Designing a minibinder against toxin Res

The target is toxin Res from Pseudomonas putida.

Target sequence: MILWRISAYADLSGTGGLRVSGRWHQAGRPVVYAATSPPGAMLEVLVHLEIDPEDFPTTMRLLRIELPDTVSQAQLPALQPGWSAQPELTRTLGNRFLDDCSALLLPVPSAIMPSTTNYLFNPRHPQAQSAKIQVEDFTPDSRLF

Starting binder sequence: SAEERRRRFITWIGYMFALLIEMGVAGANEEGARRILRDRKRSPELIEEIIESAREFLARLRAESASQ

Folding the sequences together gives this model.
């Protein structure tokens, strides 16, 4: 299976999750958020853009994450409408997944694109070592500016 | 420098919007991009700089496709 992430860093250590909370985790946990397509990864960056222009990183990379189809996946319980506005709920569920560490992946609904699935990837899970990363060029051609 | 970072921001955000528009992602157009940026509370000036960047990238992506 193939997952996609846009990041300044070409690794799956997820150490940003130690310092910063996301929709599905509270700070203190390594975690990688990934989409099922490059457009999905781009949309996640664009709609959650919290960084001021002055703090924008030097480079951004498109990571192609290849995983065996046999990696373990957990499952969320059924979510009620309005879940995307309830960060305490979604963080509790993601924290349990990360803390339990019984599976590599947790499929989660996209708050942006209904019927689209995103994934939490747990760097602490033993199957994390099975991931292969390819960095795809995502840098705008500097000659265009 | 802060100016260089600001230029990179406009460049990258415009590039991502251009790619989404060229790929035909549903709702990916200039008005959709403005809506996303307004929801992130970006200034009208910054929004228009990003849209112009996206237009420039779109034109170049389409020119490069035609030259294969």
């Amino acid at each position: 299976m193939i997952l996609w992430r846009i990041s300044a860093y070409a690794d799956l250590s997820g150490t940003g999750g130690l310092r910063v909370s996301g929709r599905w985790h509270q700070a203190g946990r390594p975690v990688v958020y990934a989409a099922t397509s490059p457009p999905g990864a781009m949309l996640e960056v664009l709609v959650h853009l919290e960084i001021d222009p002055e703090d924008f990183p030097t480079t951004m990379r498109l990571l192609r994450i290849e995983l065996p189809d046999t990696v373990s996946q957990a499952q969320l319980p059924a979510l009620q409408p309005g879940w995307s506005a309830q960060p305490e709920l979604t963080r509790t569920l993601g924290n349990r997944f990360l803390d339990d560490c019984s599976a590599l992946l947790l499929p989660v609904p996209s708050a942006i694109m209904p019927s689209t699935t995103n994934y939490l990837f747990n760097p602490r899970h033993p199957q994390a070592q099975s991931a292969k990363i390819q960095v795809e060029d995502f840098t705008p051609d500097s000659r265009l500016f | 420098s802060a100016e260089e970072r600001r230029r990179r921001f406009i460049t990258w955000i415009g590039y991502m919007f251009a790619l989404l528009i060229e790929m035909g992602v549903a709702g990916a157009n200039e008005e959709g991009a403005r809506r996303i940026l307004r929801d992130r509370k970006r200034s009208p000036e910054l929004i228009e700089e990003i849209i112009e960047s996206a237009r420039e990238f779109l034109a170049r992506l389409r020119a490069e496709s035609a030259s294969q």

All structures and binding outcomes here are computed predictions, not measurements.

Mutant 1. Problem: How does R60W affect recognition of the target? Solution: Predicted recognition is essentially the same, so the starting binder remains the working design. Binder Arg60 lies against target Leu144 and hydrogen-bonds to its backbone. Tryptophan gives up that bond but touches both Leu144 and Asp141, apparently an even trade.

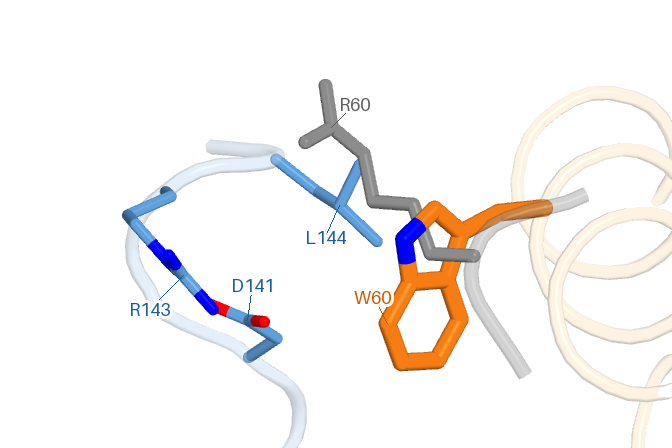
R60W is shown near target Asp141, Arg143 and Leu144, with the old side chain gray, the new one orange and target residues blue. Here and below, any dashes link polar atoms that lie close in one sampled model; the description keeps to bonds found in a majority of the models.

Mutant 2. Problem: Weaker or stronger, the binder with R5D, R8Y and F9M? Solution: Neither, by prediction, and the edits are dropped. In the binder's first helix, Asp5 loses arginine's contact with target Glu54, while Tyr8 moves a backbone hydrogen bond from target Pro57 to Thr58 and reaches Phe56 and Phe145. Binder Met9 still covers target Pro53 and Phe56. Gains may offset losses, but the individual effects cannot be separated.

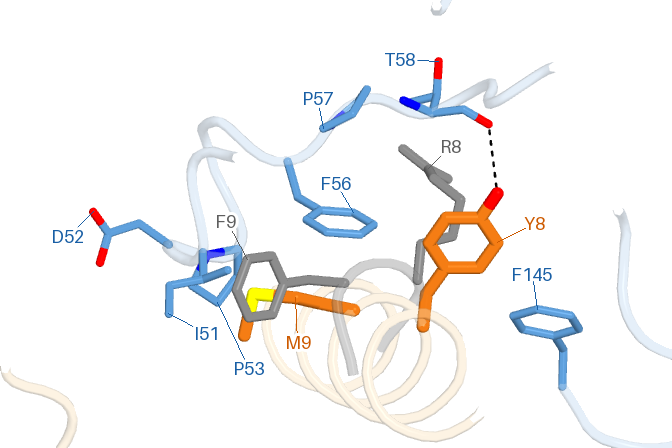
F9M and R8Y are shown with target Pro53, Phe56, Pro57, Thr58 and Phe145.

Mutant 3. Problem: What do F9V, M23Y and R40S do to target engagement? Solution: Weaker engagement is predicted, so the working design stays. Beforehand, binder Phe9 meets target Leu49, Pro53 and Phe56, binder Met23 meets target Pro39 and Met42, and binder Arg40 forms a salt bridge with target Glu50. The mutant cannot be placed reliably on the target. Losing a ring and a positive charge could both matter, though no edit can be blamed alone.

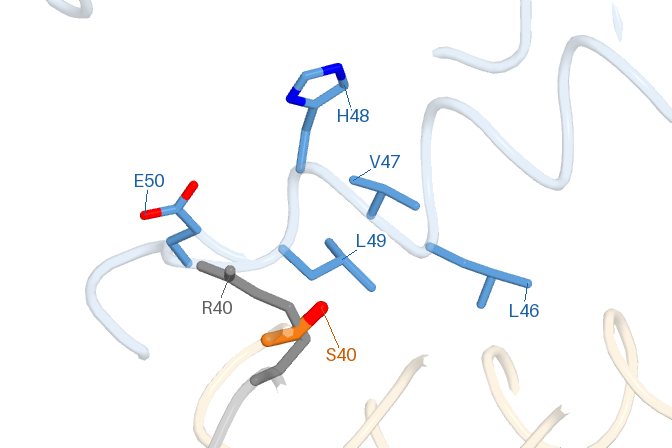
R40S is shown beside target residues Leu46 through Glu50.

Mutant 4. Problem: Does F57Y reduce the binder's hold on the target? Solution: No, the modelled hold is about the same, and the edit is not kept. Phe57, in the binder's third helix, rests against target Pro140, Leu144 and Phe145. Tyrosine leaves Leu144 and Phe145 and hydrogen-bonds to the target backbone at Pro140 and Ser142, so polar contacts seem to compensate for nonpolar ones.

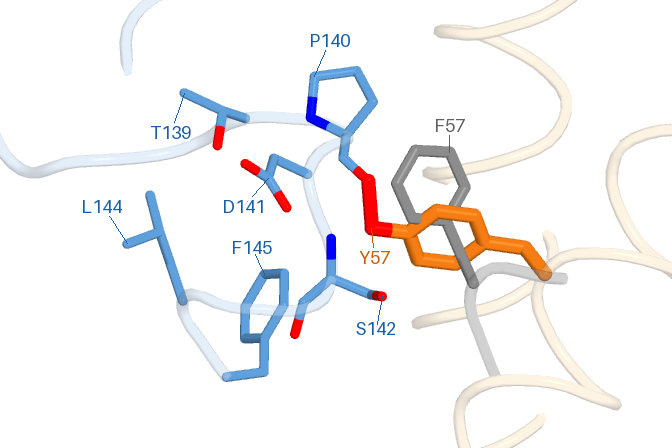
F57Y is shown with target Pro140, Ser142, Leu144 and Phe145.

Mutant 5. Problem: What effect does W12S have on recognition? Solution: Computed recognition looks essentially unchanged, and the working design keeps Trp12. This first-helix residue spans target Phe56, Thr59, Met60 and Phe138 through Pro140, whereas serine reaches only Phe56. Some contacts form elsewhere, including binder Ala26 with target Met113, but they do not readily explain why so large a loss is tolerated.

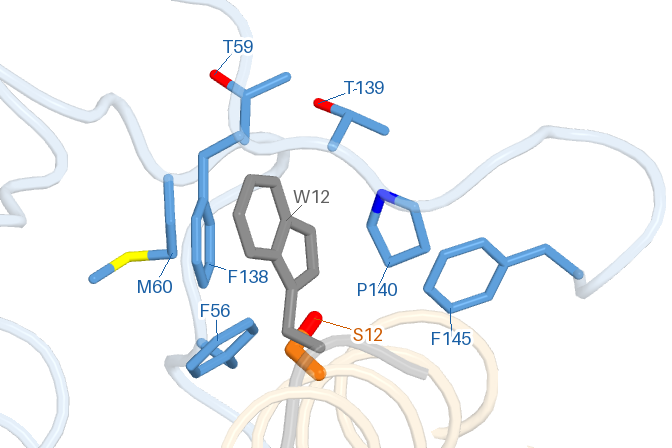
W12S is shown among target Phe56, Met60, Phe138 and Pro140.

Mutant 6. Problem: Is binding weaker or stronger with F9W? Solution: It is predicted to be weaker, so binder Phe9 stays. Tryptophan keeps the contacts with target Leu49, Pro53 and Phe56 and adds a hydrogen bond to the backbone of Ile51. However, binder Arg5 loses target Glu54 and binder Arg8 loses target Thr58, suggesting that the larger ring disturbs how the helix sits.

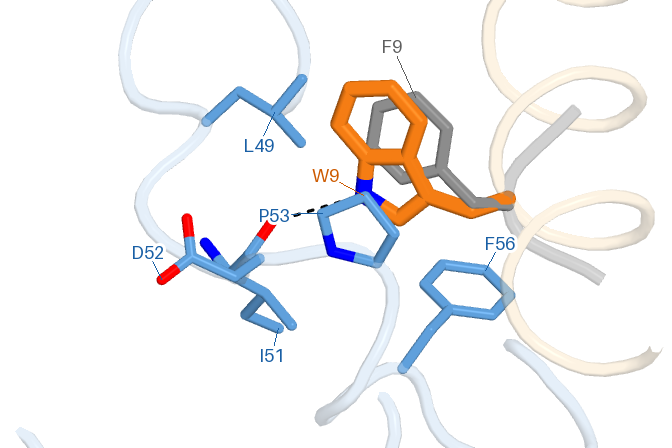
F9W is shown with target Leu49, Ile51, Pro53 and Phe56.

Mutant 7. Problem: What consequence would you predict for L46W? Solution: Modelled engagement is probably weaker, and the edit is dropped. The binder's Leu46, in its third helix, only grazes target Pro53, while tryptophan sits against it. Meanwhile binder Arg6 loses that proline and binder Arg42 loses its salt bridge to target Asp52, so the added bulk may displace its neighbours.

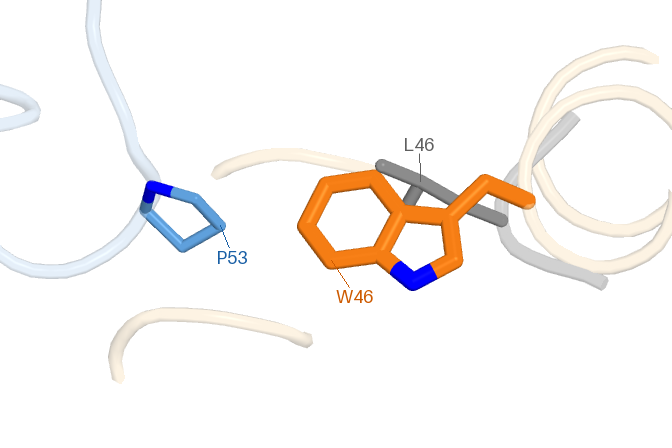
Binder edit L46W is shown beside target Pro53.

Mutant 8. Problem: Does L19M loosen the hold on the target? Solution: No, the predicted hold is essentially unaffected, and binder Leu19 stays. Both side chains reach from the first helix to target Met42 and Phe138, as suits nonpolar residues of similar size.

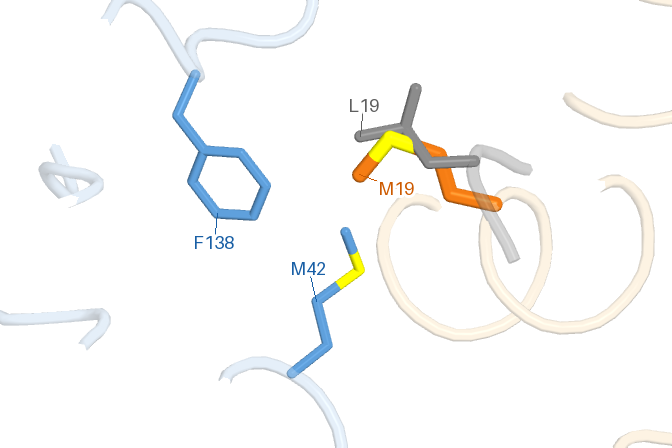
L19M is shown with target Met42 and Phe138.

Mutant 9. Problem: How do W12F and A26G affect recognition? Solution: Predicted recognition improves, and both edits enter the working design. Binder Phe12 retains the nonpolar target residues Phe56, Met60 and Phe138 but gives up Thr59, Thr139 and Pro140. In a binder loop, Gly26 brushes target Met113, where alanine had no lasting contact. Glycine might let the loop settle more comfortably, but the contacts do not explain the gain, and this mutant isolates neither edit.

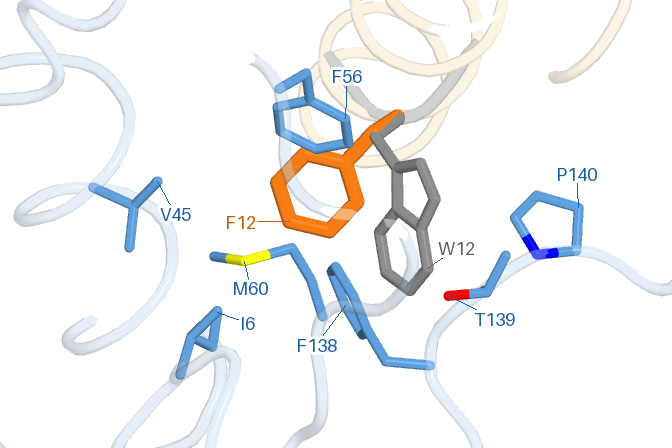
W12F is shown among target Phe56, Met60, Phe138, Thr139 and Pro140.

Mutant 10. Problem: Weaker or stronger, the binder with F17L, L19I and L20W? Solution: Far weaker, by prediction, so none is kept. In the working design's first helix, Phe17 meets target Leu46, Leu19 meets target Met42, and Leu20 meets target Pro39 and Met42. No dependable complex emerges for the mutant. All the replacements are hydrophobic, which suggests that this target helix also demands a particular shape.

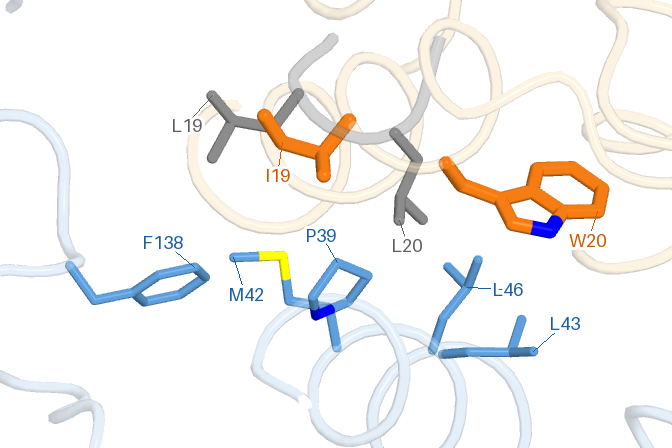
L20W and L19I are shown with target Pro39, Met42, Leu43, Leu46 and Phe138.

Mutant 11. Problem: What follows from I13D and V25I for target engagement? Solution: Far weaker engagement is predicted, and both are dropped. Binder Ile13 normally lies against target Leu46, and binder Val25, in a loop, against target Pro39. The mutant's placement is too uncertain to give contacts. Burying aspartate's charge against leucine is a likelier problem than slightly enlarging valine, although neither edit is tested alone.

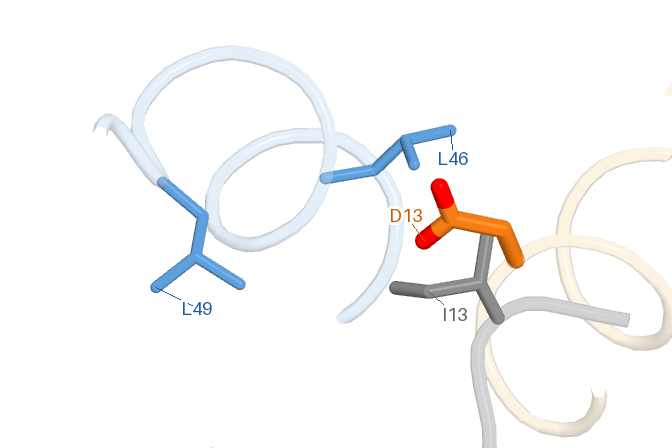
I13D is shown beside target Leu46 and Leu49.

Mutant 12. Problem: Do Y15W, R42Y and S53R reduce the binder's hold? Solution: No, the modelled hold becomes firmer, and all are carried forward. Binder Trp15 keeps tyrosine's contact with target Pro140, adds Thr139 and hydrogen-bonds to the Phe138 backbone. Binder Tyr42, in a loop, preserves arginine's bond to the backbone of target Ile51 and leans on Leu49 instead of bonding to it. Binder Arg53 bonds to the backbone of target Leu144, where serine had no stable contact. Any of these could contribute.

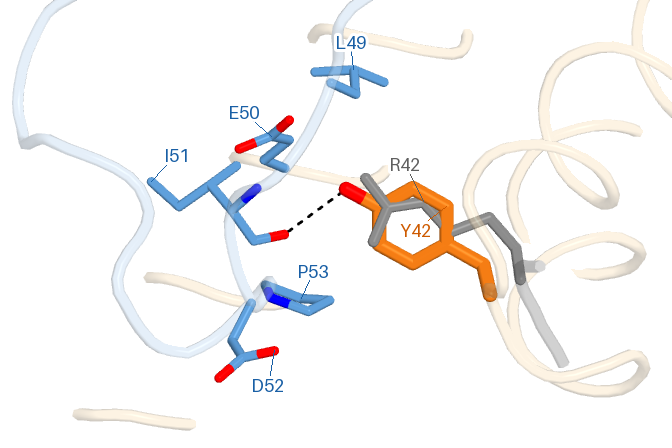
R42Y is shown beside target residues Leu49 through Pro53.

Mutant 13. Problem: What effect does A28M have on recognition? Solution: Computed recognition improves, so Met28 joins the working design. Alanine in this binder loop makes no persistent target contact, and methionine only skims target Leu43. Binder Arg8 also regains target Thr58. The longer side chain may extend the nonpolar edge of the interface, but such light contact is an incomplete explanation.

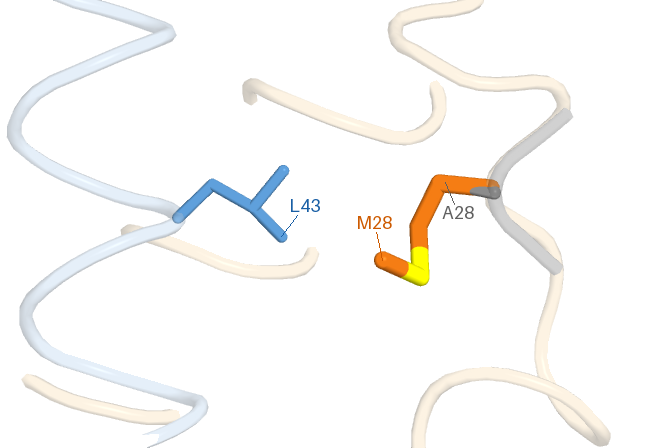
A28M is shown beside target Leu43.

Mutant 14. Problem: Is binding weaker or stronger with R40K? Solution: It is expected to be weaker, so Arg40 stays. From the binder's second helix, arginine touches target His48 and Leu49, bonds to the Leu49 backbone and forms a salt bridge with Glu50. Lysine bonds to the backbone of target Val47 and loses the bridge. Charge alone seems insufficient, perhaps because arginine's longer, branched end can reach backbone and carboxylate together.

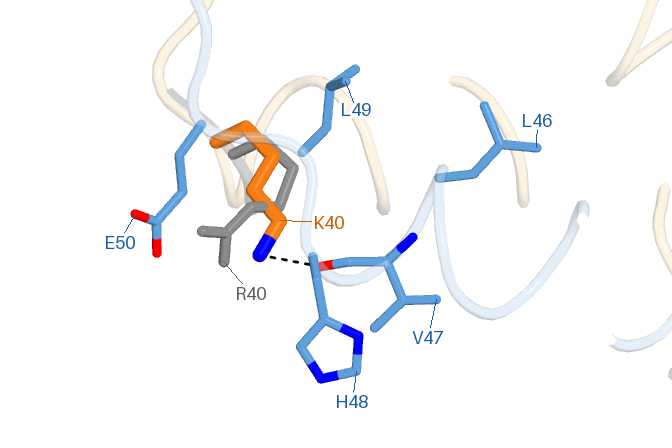
R40K is shown with target Val47, His48, Leu49 and Glu50.

Mutant 15. Problem: What consequence would you predict for R40N? Solution: Modelled engagement is weaker, and the edit is dropped. Binder Asn40 hydrogen-bonds to the backbone of target Leu46 and Leu49, but it is short and neutral, and arginine's salt bridge to target Glu50 disappears. As with lysine, backbone bonds apparently cannot replace it.

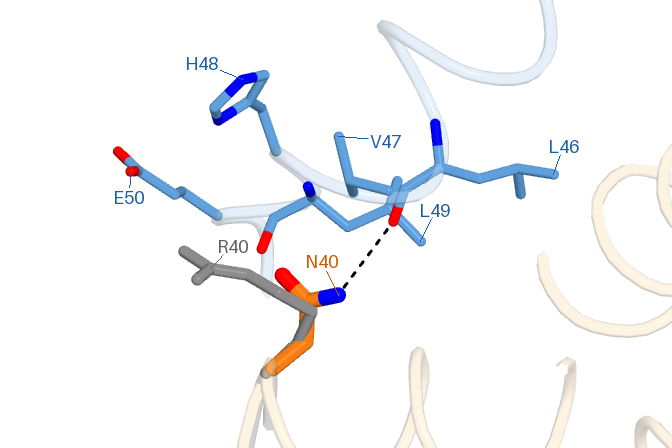
R40N is shown with target Leu46, Leu49 and Glu50.

Mutant 16. Problem: Do W15M, F17Y and R40F loosen the hold on the target? Solution: Yes, the predicted hold is greatly reduced, and none is kept. Binder Met15 exchanges target Pro140 and Phe145 for Phe138 and Thr139, while binder Tyr17 stays against target Leu46. Binder Phe40 touches target Val47, His48 and Glu50 but can form neither arginine's salt bridge nor its backbone bond. That fits the other results at position 40, though the accompanying edits may add to the damage.

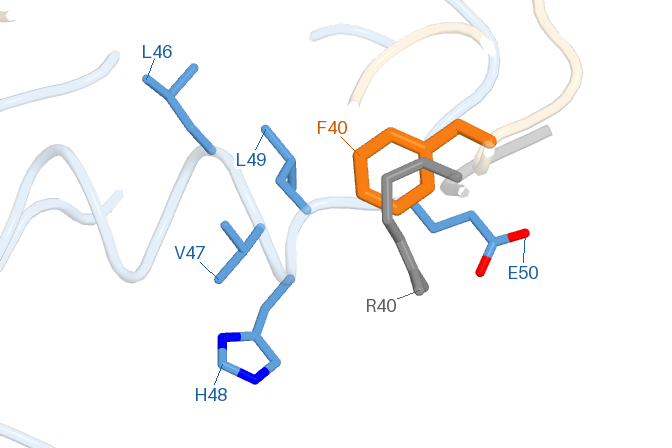
R40F is shown with target Val47, His48 and Glu50.

Mutant 17. Problem: How does F12W affect recognition? Solution: Predicted recognition improves slightly, and Trp12 returns to the working design. It keeps phenylalanine's contacts with target Phe56, Met60 and Phe138 and extends to Thr139 and Pro140. The wider coverage may help a little, although the tolerance of serine argues against a large role. This also hints that A26G drove the gain in mutant 9, though the surrounding sequence now differs.

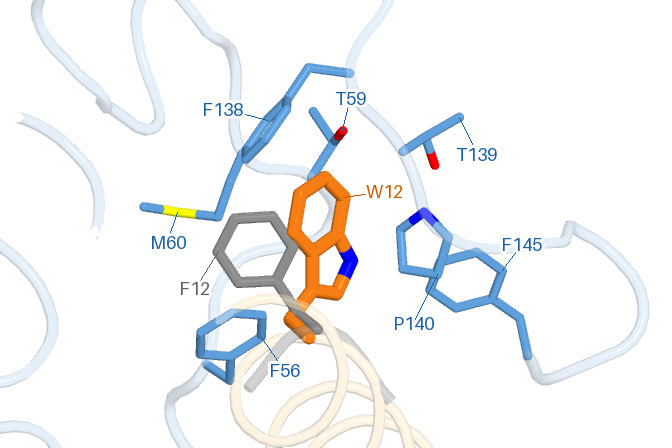
F12W is shown among target Phe56, Met60, Phe138, Thr139 and Pro140.

Mutant 17 is the best design overall, with far better predicted binding than the start and a confidently modelled interface. It carries Y15W, A26G, A28M, R42Y and S53R.

Final sequence: SAEERRRRFITWIGWMFALLIEMGVGGMNEEGARRILRDRKYSPELIEEIIERAREFLARLRAESASQ

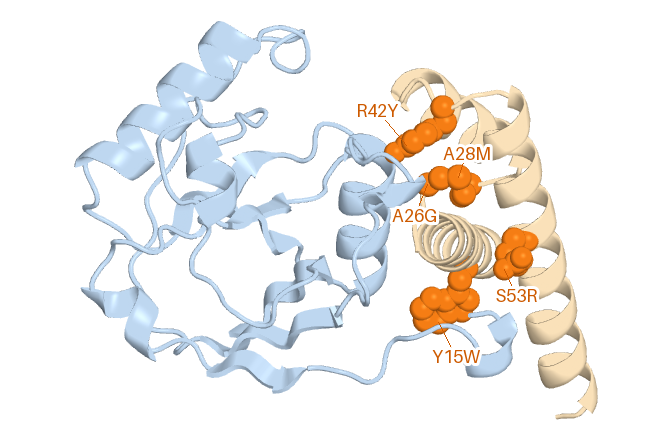
The final complex is shown with the target pale blue, the binder pale orange and side chains that differ from the start as orange spheres.

The predictions favor a binder helix with a broad nonpolar face. Binder Phe9 covers target Leu49, Ile51, Pro53 and Phe56, while binder Ile13, Met16, Phe17, Leu19 and Leu20 line the target surface around Pro39, Met42 and Leu46. Binder Trp12 and Trp15 cover target Phe138 through Pro140, although position 12 is forgiving. The clearest polar preference is arginine at binder position 40, pairing with target Glu50 and the Leu49 backbone.

At the binder's edges, the predictions favor Met28 and possibly Gly26. Trp15, Tyr42 and Arg53 are supported only as a group, and Arg53 has no steady contact in the final complex. Binder positions 19, 57 and 60 accept methionine, tyrosine and tryptophan respectively, without benefit. The predictions argue against replacing Arg40 and against tryptophan at binder position 9 and probably 46. Less directly, the combined edits warn against shrinking Phe9 to valine, placing a charge at position 13, or reshaping positions 17, 19 and 20 together.